# A minibinder interface on the Desulfurella ATP synthase epsilon chain

A phenylalanine on a strand of the target, the ATP synthase epsilon chain from Desulfurella, marked this site. Both the first helix and the first strand of a 63-residue minibinder rested against it.

Target sequence: MEKINCTIVTPEKLIVSKEVDQVIAPGIVGEFGVLPNHVPFISILDVGVVKLFYDNLQDKYVVAGGYLEFDNNVANILCDEVFTKDNVTKEEANKALSELESKLNEEKPNTSEYENINKDLLKYKYILNVLFEGEK

Starting binder sequence: MSFDEILARFTDEIKKRLPDGKPAGAMLFRDGDEIKVQFSPNSGISEETKEKLEKFLEELQSQ

Modelled complex:
Amino acid sequence: MEKINCTIVTPEKLIVSKEVDQVIAPGIVGEFGVLPNHVPFISILDVGVVKLFYDNLQDKYVVAGGYLEFDNNVANILCDEVFTKDNVTKEEANKALSELESKLNEEKPNTSEYENINKDLLKYKYILNVLFEGEK
Amino acid sequence: MSFDEILARFTDEIKKRLPDGKPAGAMLFRDGDEIKVQFSPNSGISEETKEKLEKFLEELQSQ
């Protein structure tokens, strides 16, 4: 079976470049998984988890703000933020979550500020649940 | 069953039905509470095989 050449980048750096069997990404209209030889497409990504499957292993990346371009078995994922176990700690994520929950209680629903806080909350919930699941 | 597990099992089922390294040309996507498949145009997969793979995907989700 052919492979996908997947890159994940932020404006500052390359996060990963790897040949993979499948890519799962959090599309804005829903989670999707692309197999090799799919036709070209572009998808806007929601806050969520990108998963790369290779050799019966998987790598997980929490992403916020970005898109995926797919063409000719190349998947380029460009995100404002990408989190791994190497660039965030569980303590930092818990602290951020607690602070954001307090801020959300102070904001009026259905405003841009409220929605931005909710996106940040969801980001840290993914960080805790996906990168640090089962850790104390 | 998680999206990951469904994708993995669906990929294995494609390999069983499309030997000799034929292109998969598919995308699984979540539509509400369901996971559906979109096959690429010119995937080389017969309509009969597409229907069987779609049914397999439905059965995976009902377990």

Binding was never measured, and all structures and outcomes here were computed predictions.

That phenylalanine was target Phe32. The binder's first strand paired through its backbone with target Glu31, Gly33 and Leu35, while its first helix covered the surface around target Ile24. Each variant was made from, and compared with, the best design so far, called the working design.

## The paired strand and the start of the helix

Against the target, the Leu28Phe variant was predicted to perform worse than the working design. Binder Leu28, in the first strand, had shared a backbone hydrogen bond with target Gly33, but the variant could not be placed reliably. Phenylalanine can make the same bond, so the ring's bulk was the likelier problem.

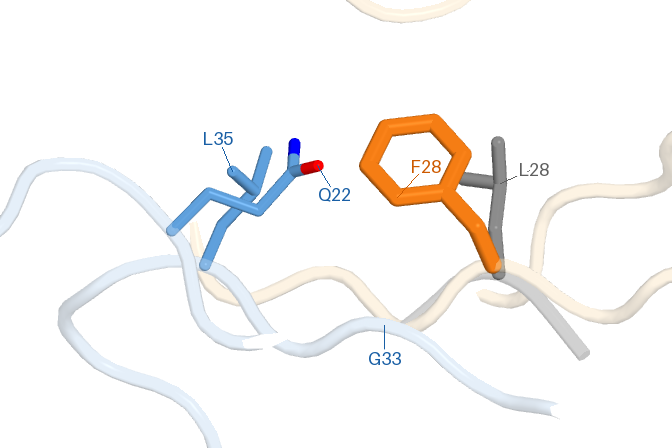
Leu28Phe, with the old side chain in gray, the new one in orange, and target Gln22, Gly33 and Leu35 in blue. These views use one predicted model apiece and draw its polar contacts as dashes; a bond that most other predictions lack is treated as absent in the text.

All told, the Phe3Tyr variant bound more weakly in the prediction. Binder Phe3, early in the first helix, had nestled against target Ile24, Glu31, Phe32 and Gly33. With tyrosine the binding mode became uncertain, perhaps because the added hydroxyl lacked room or a partner.

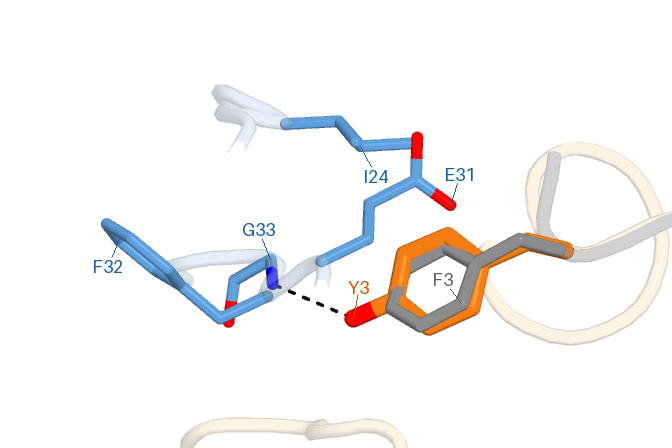
Phe3Tyr beside target Ile24, Glu31, Phe32 and Gly33.

The binder carrying both Phe3Tyr and Ser40Gln fell far short of the working design in modelled binding. Binder Ser40, in a loop, had hydrogen-bonded to the backbone of target Val39, and no dependable complex emerged with both edits. The larger loss than with Phe3Tyr alone suggested that the longer glutamine added a cost.

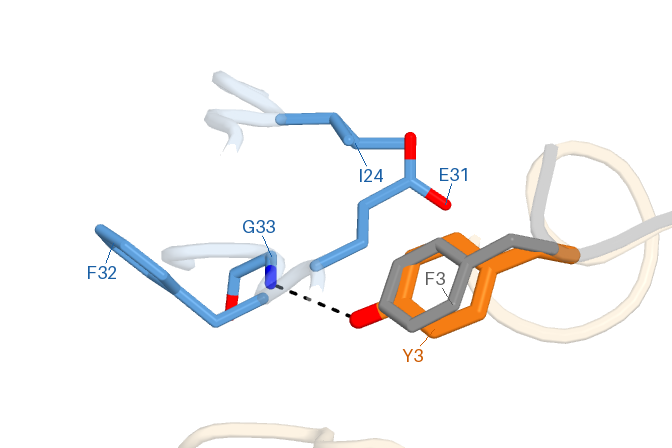
The Phe3Tyr edit of this pair, with target Ile24 and Glu31 to Gly33.

## The middle of the helix and the adjoining loop and strand

Thr11Ala was predicted to perform better against the target and was carried forward. In the first helix, binder Thr11 had touched target Met1 and hydrogen-bonded to target Gln22, whereas alanine lay against target Leu35. Binder Asp4 now reached target Ile24, and binder Leu7 reached target Gly33 and Leu35. The smaller side chain may have let the helix settle closer, outweighing the loss of a backbone hydrogen bond between binder Gly25 and target Pro36.

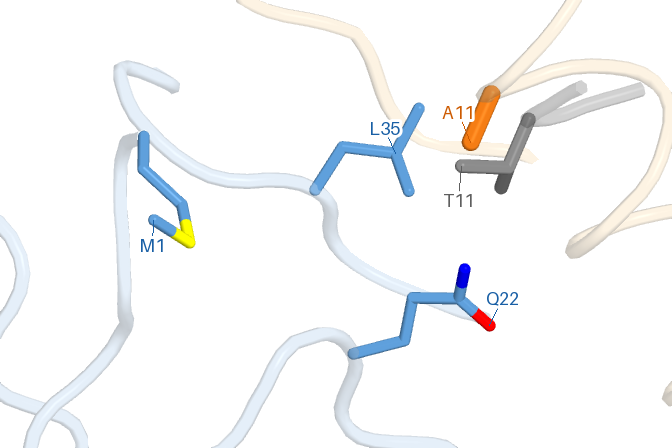
Thr11Ala with target Met1, Gln22 and Leu35.

Overall, Gly25Leu gave far weaker computed binding. Binder Gly25, in the loop before the first strand, had only grazed target Pro36, Asn37 and His38, and the variant had no trustworthy placement. Glycine may have allowed a close approach or backbone shape that leucine could not.

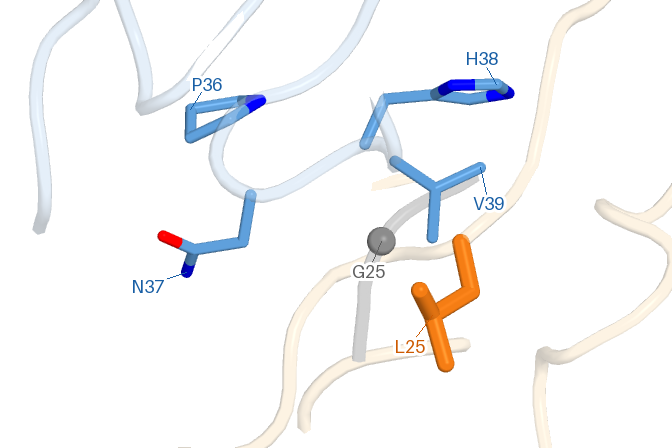
Gly25Leu beside target Pro36, Asn37, His38 and Val39.

With Leu7Glu, the binder was predicted to underperform the working design by a wide margin. Binder Leu7 had extended from the helix onto target Gln22, Ile24, Gly33 and Leu35. Glutamate left the complex poorly defined, probably because burying a charge on this largely nonpolar patch was costly.

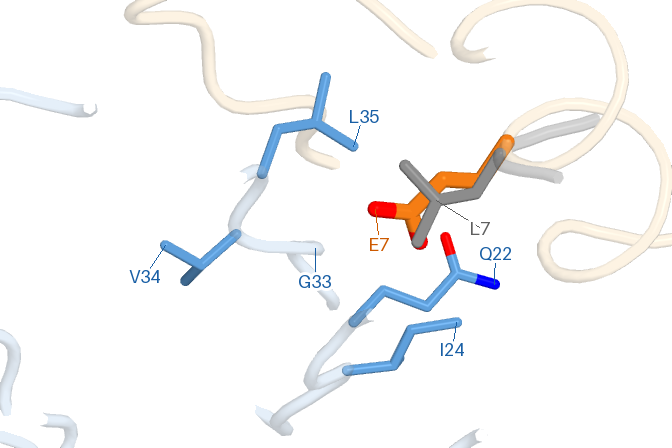
Leu7Glu with target Gln22, Ile24, Gly33 and Leu35.

Against the target, Leu28Tyr performed far worse in the modelling. The pairing of binder Leu28 with target Gly33 gave way to an uncertain arrangement. Both aromatic replacements had now fared poorly, suggesting too little space for a ring at this strand position.

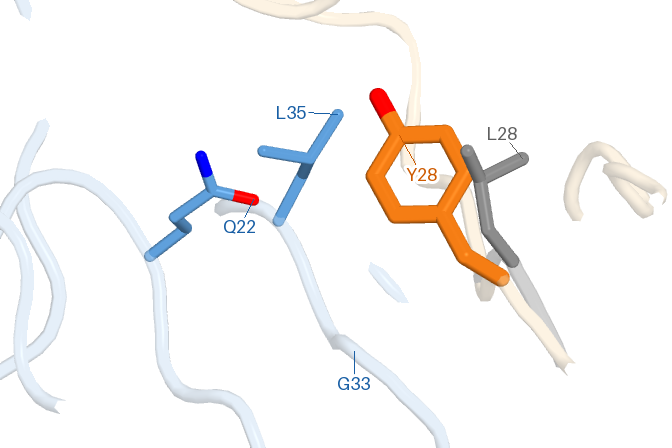
Leu28Tyr near target Gln22, Gly33 and Leu35.

Taken together, Asp4Tyr and Ala26Ile made predicted binding much weaker. On the helix, binder Asp4 had formed a salt bridge with target Lys51 and a hydrogen bond with target Gln58. On the strand, binder Ala26 had paired with the backbone of target Leu35. The variant found no convincing fit, which could have reflected the lost charge, crowding by isoleucine, or both.

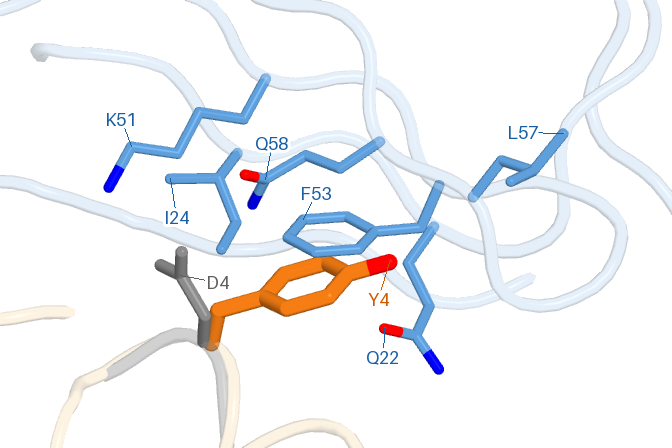
Asp4Tyr laid onto the earlier design's pose, with target Ile24, Lys51, Phe53 and Gln58.

The binder carrying Met27Trp lagged far behind the working design in computed binding. Binder Met27 had reached from the first strand to target Phe32, His38 and Phe41. Tryptophan yielded no reliable complex, suggesting that a flexible chain fitted among these rings where a large, rigid one could not.

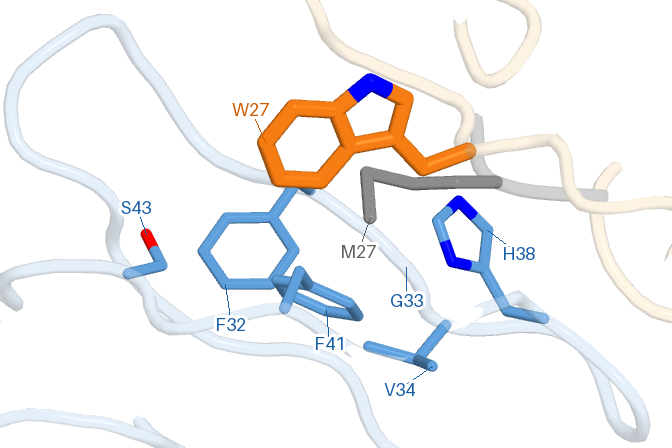
Met27Trp among target Phe32, Val34, His38 and Phe41.

## The loop and the second strand

The variant combining Pro23Asp and Gln38Asp was predicted to perform better, and both edits were kept. In the binder's loop, Pro23 had brushed target Asn37, and Asp23 remained only lightly in touch with target Met1, Glu2 and Asn37. In the second strand, binder Asp38 turned a marginal contact with target His38 into a hydrogen bond. Binder Met27 also gained contact with target Val34. The new bond was a plausible reason, but neither edit was tried alone.

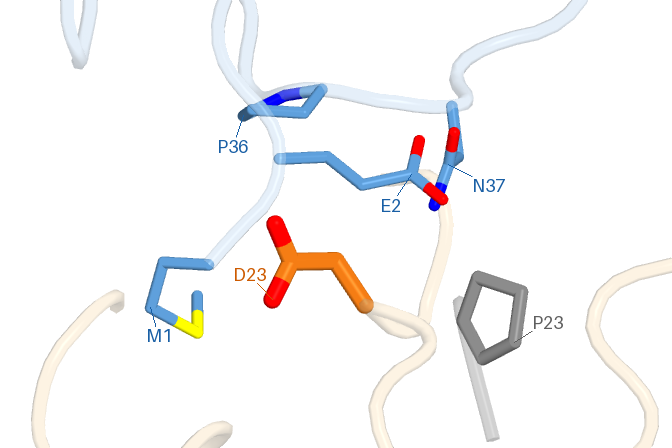
Pro23Asp near target Met1, Glu2, Pro36 and Asn37.

## Along the face of the helix

All told, the Phe3Ile variant was expected to bind far more weakly. Isoleucine kept binder Phe3's contacts with target Ile24, Glu31 and Phe32 but no longer reached Gly33. A flat ring can lie over the backbone that a glycine leaves exposed, and the shorter, branched side chain apparently could not.

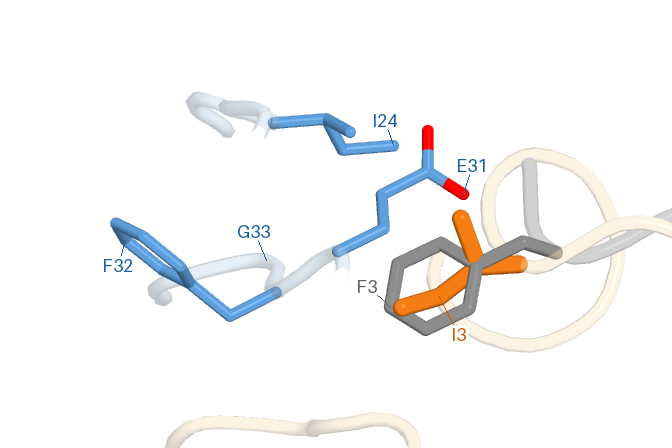
Phe3Ile with target Ile24, Glu31, Phe32 and Gly33.

Carrying Ala8Leu, the binder outperformed the working design in predicted binding and replaced it. Binder Ala8 had scarcely reached target Gln22, while leucine extended from the helix to target Phe53. Covering part of that aromatic ring likely added hydrophobic contact.

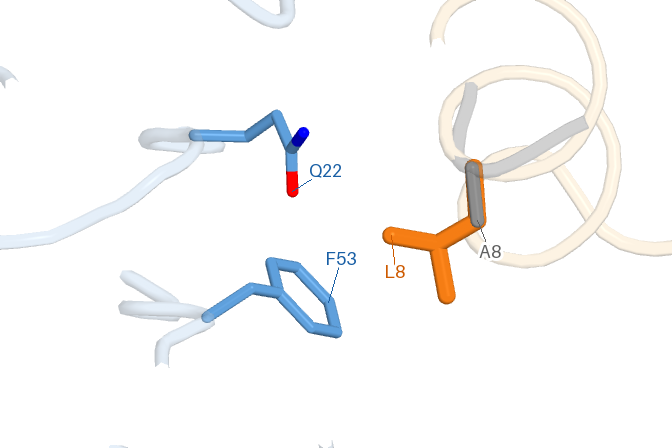
Ala8Leu with target Gln22 and Phe53.

Against the target, Asp4Tyr alone was computed to perform far worse. Binder Asp4 had rested on target Ile24 and Phe53 and formed a salt bridge with target Lys51, whereas the variant's position was unresolved. The salt bridge or the compact size seemed to matter more than any repulsion from nearby target Glu31. This edit could account for the earlier paired result, leaving the effect of Ala26Ile unknown.

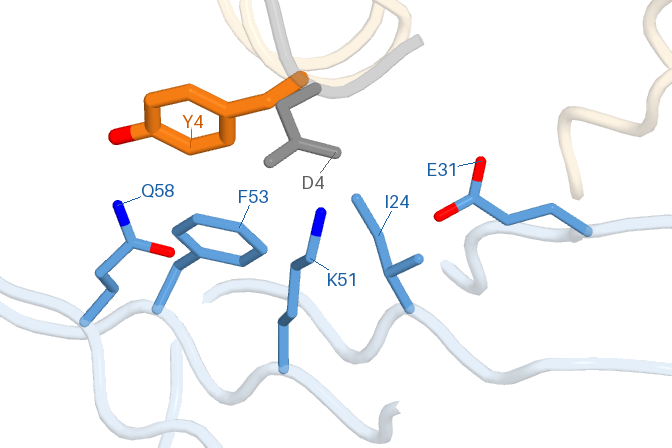
Asp4Tyr with target Ile24, Glu31, Lys51 and Phe53.

Overall, Ile14Phe bound more strongly in the prediction and joined the working design. Late in the helix, binder Ile14 had only skimmed target Leu35, and the longer phenylalanine pressed against it. Binder Phe10 also met that leucine, while binder Leu7 lost touch with it. The benefit probably came from better burial of target Leu35.

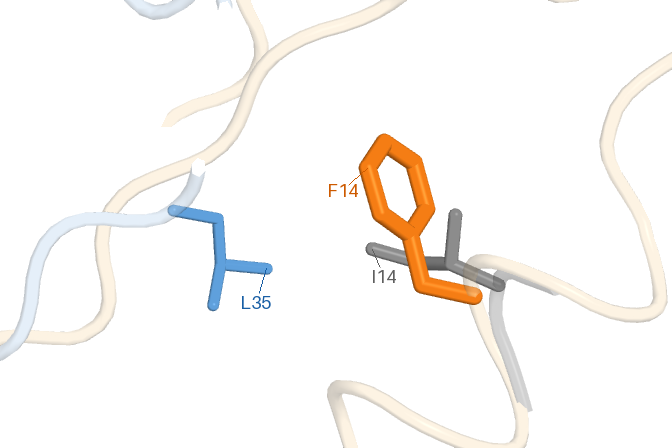
Ile14Phe beside target Leu35.

The binder with Phe3Trp and Leu7Tyr underperformed the working design in modelled binding. Binder Trp3 gave up the phenylalanine's packing and kept only a glancing contact with target Glu31. Binder Tyr7 still covered target Ile24 and Gly33, hydrogen-bonded to target Glu31 and made a backbone hydrogen bond to target Gln22. Binder Asp4 gained a salt bridge with target Lys60 but left Ile24, and binder Ala11 left target Leu35. The new polar contacts apparently did not repay the lost packing, though the edits' shares could not be separated.

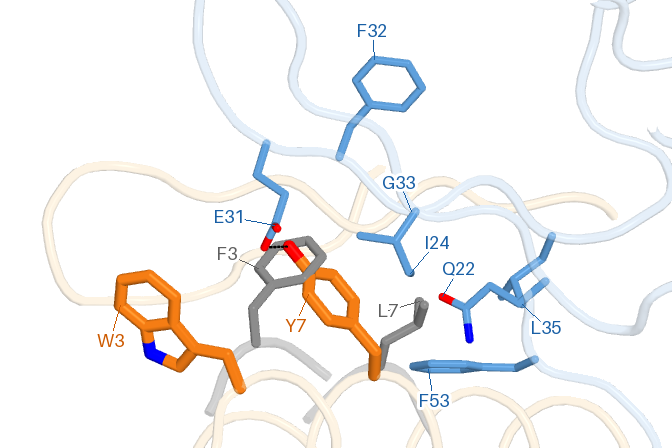
Phe3Trp and Leu7Tyr with target Gln22, Ile24, Glu31, Gly33 and Leu35.

## The strand beside target Glu31

The variant with Met27Ser and Arg30Glu was predicted to perform far worse. Binder Ser27 hydrogen-bonded to target His38 but lost methionine's packing against target Phe32, Val34, His38 and Phe41, and binder Asp38 lost its bond to that histidine. Binder Glu30 kept the backbone pairing with target Glu31 and added a hydrogen bond to its backbone, but arginine's salt bridge was replaced by neighboring like charges. Either the lost packing or the repulsion could have dominated.

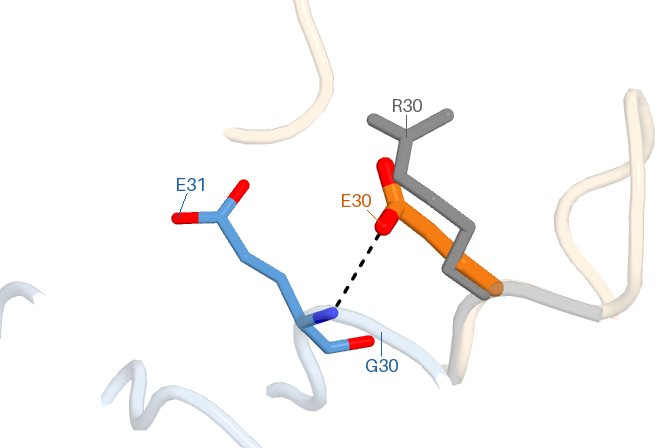
Arg30Glu beside target Gly30 and Glu31.

## The whole interface

The best design carried Ala8Leu, Thr11Ala, Ile14Phe, Pro23Asp and Gln38Asp. Its predicted binding was far better than that of the starting design, and its interface was modelled with confidence.

Final binder sequence: MSFDEILLRFADEFKKRLPDGKDAGAMLFRDGDEIKVDFSPNSGISEETKEKLEKFLEELQSQ

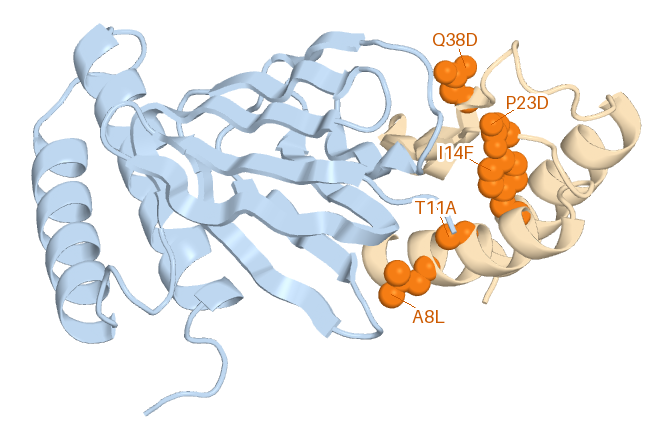
The final complex, with the target in pale blue, the binder in pale orange and the side chains that differ from the start as orange spheres.

The predictions favored a binder strand whose Ala26, Leu28 and Arg30 paired with the backbone of target Leu35, Gly33 and Glu31. Flexible, nonpolar Met27 filled the space by target Phe32 and Phe41. On the binder's helix, they favored Phe3 and Leu7 over target Ile24 and Gly33, leucine at position 8 against target Phe53, and small Ala11 with aromatic Phe10 and Phe14 around target Leu35. Complementary polar groups completed the preferred interface: binder Asp4 with target Lys51, binder Arg30 with target Glu31 and, less certainly, binder Asp38 with target His38.

The predictions disfavored aromatic rings at binder positions 4, 27 and 28, a negative charge at 7, a bulky replacement for Gly25, and tyrosine or isoleucine in place of Phe3. They generally preferred added nonpolar contact at the edges of the site to exchanging its central packing for hydrogen bonds.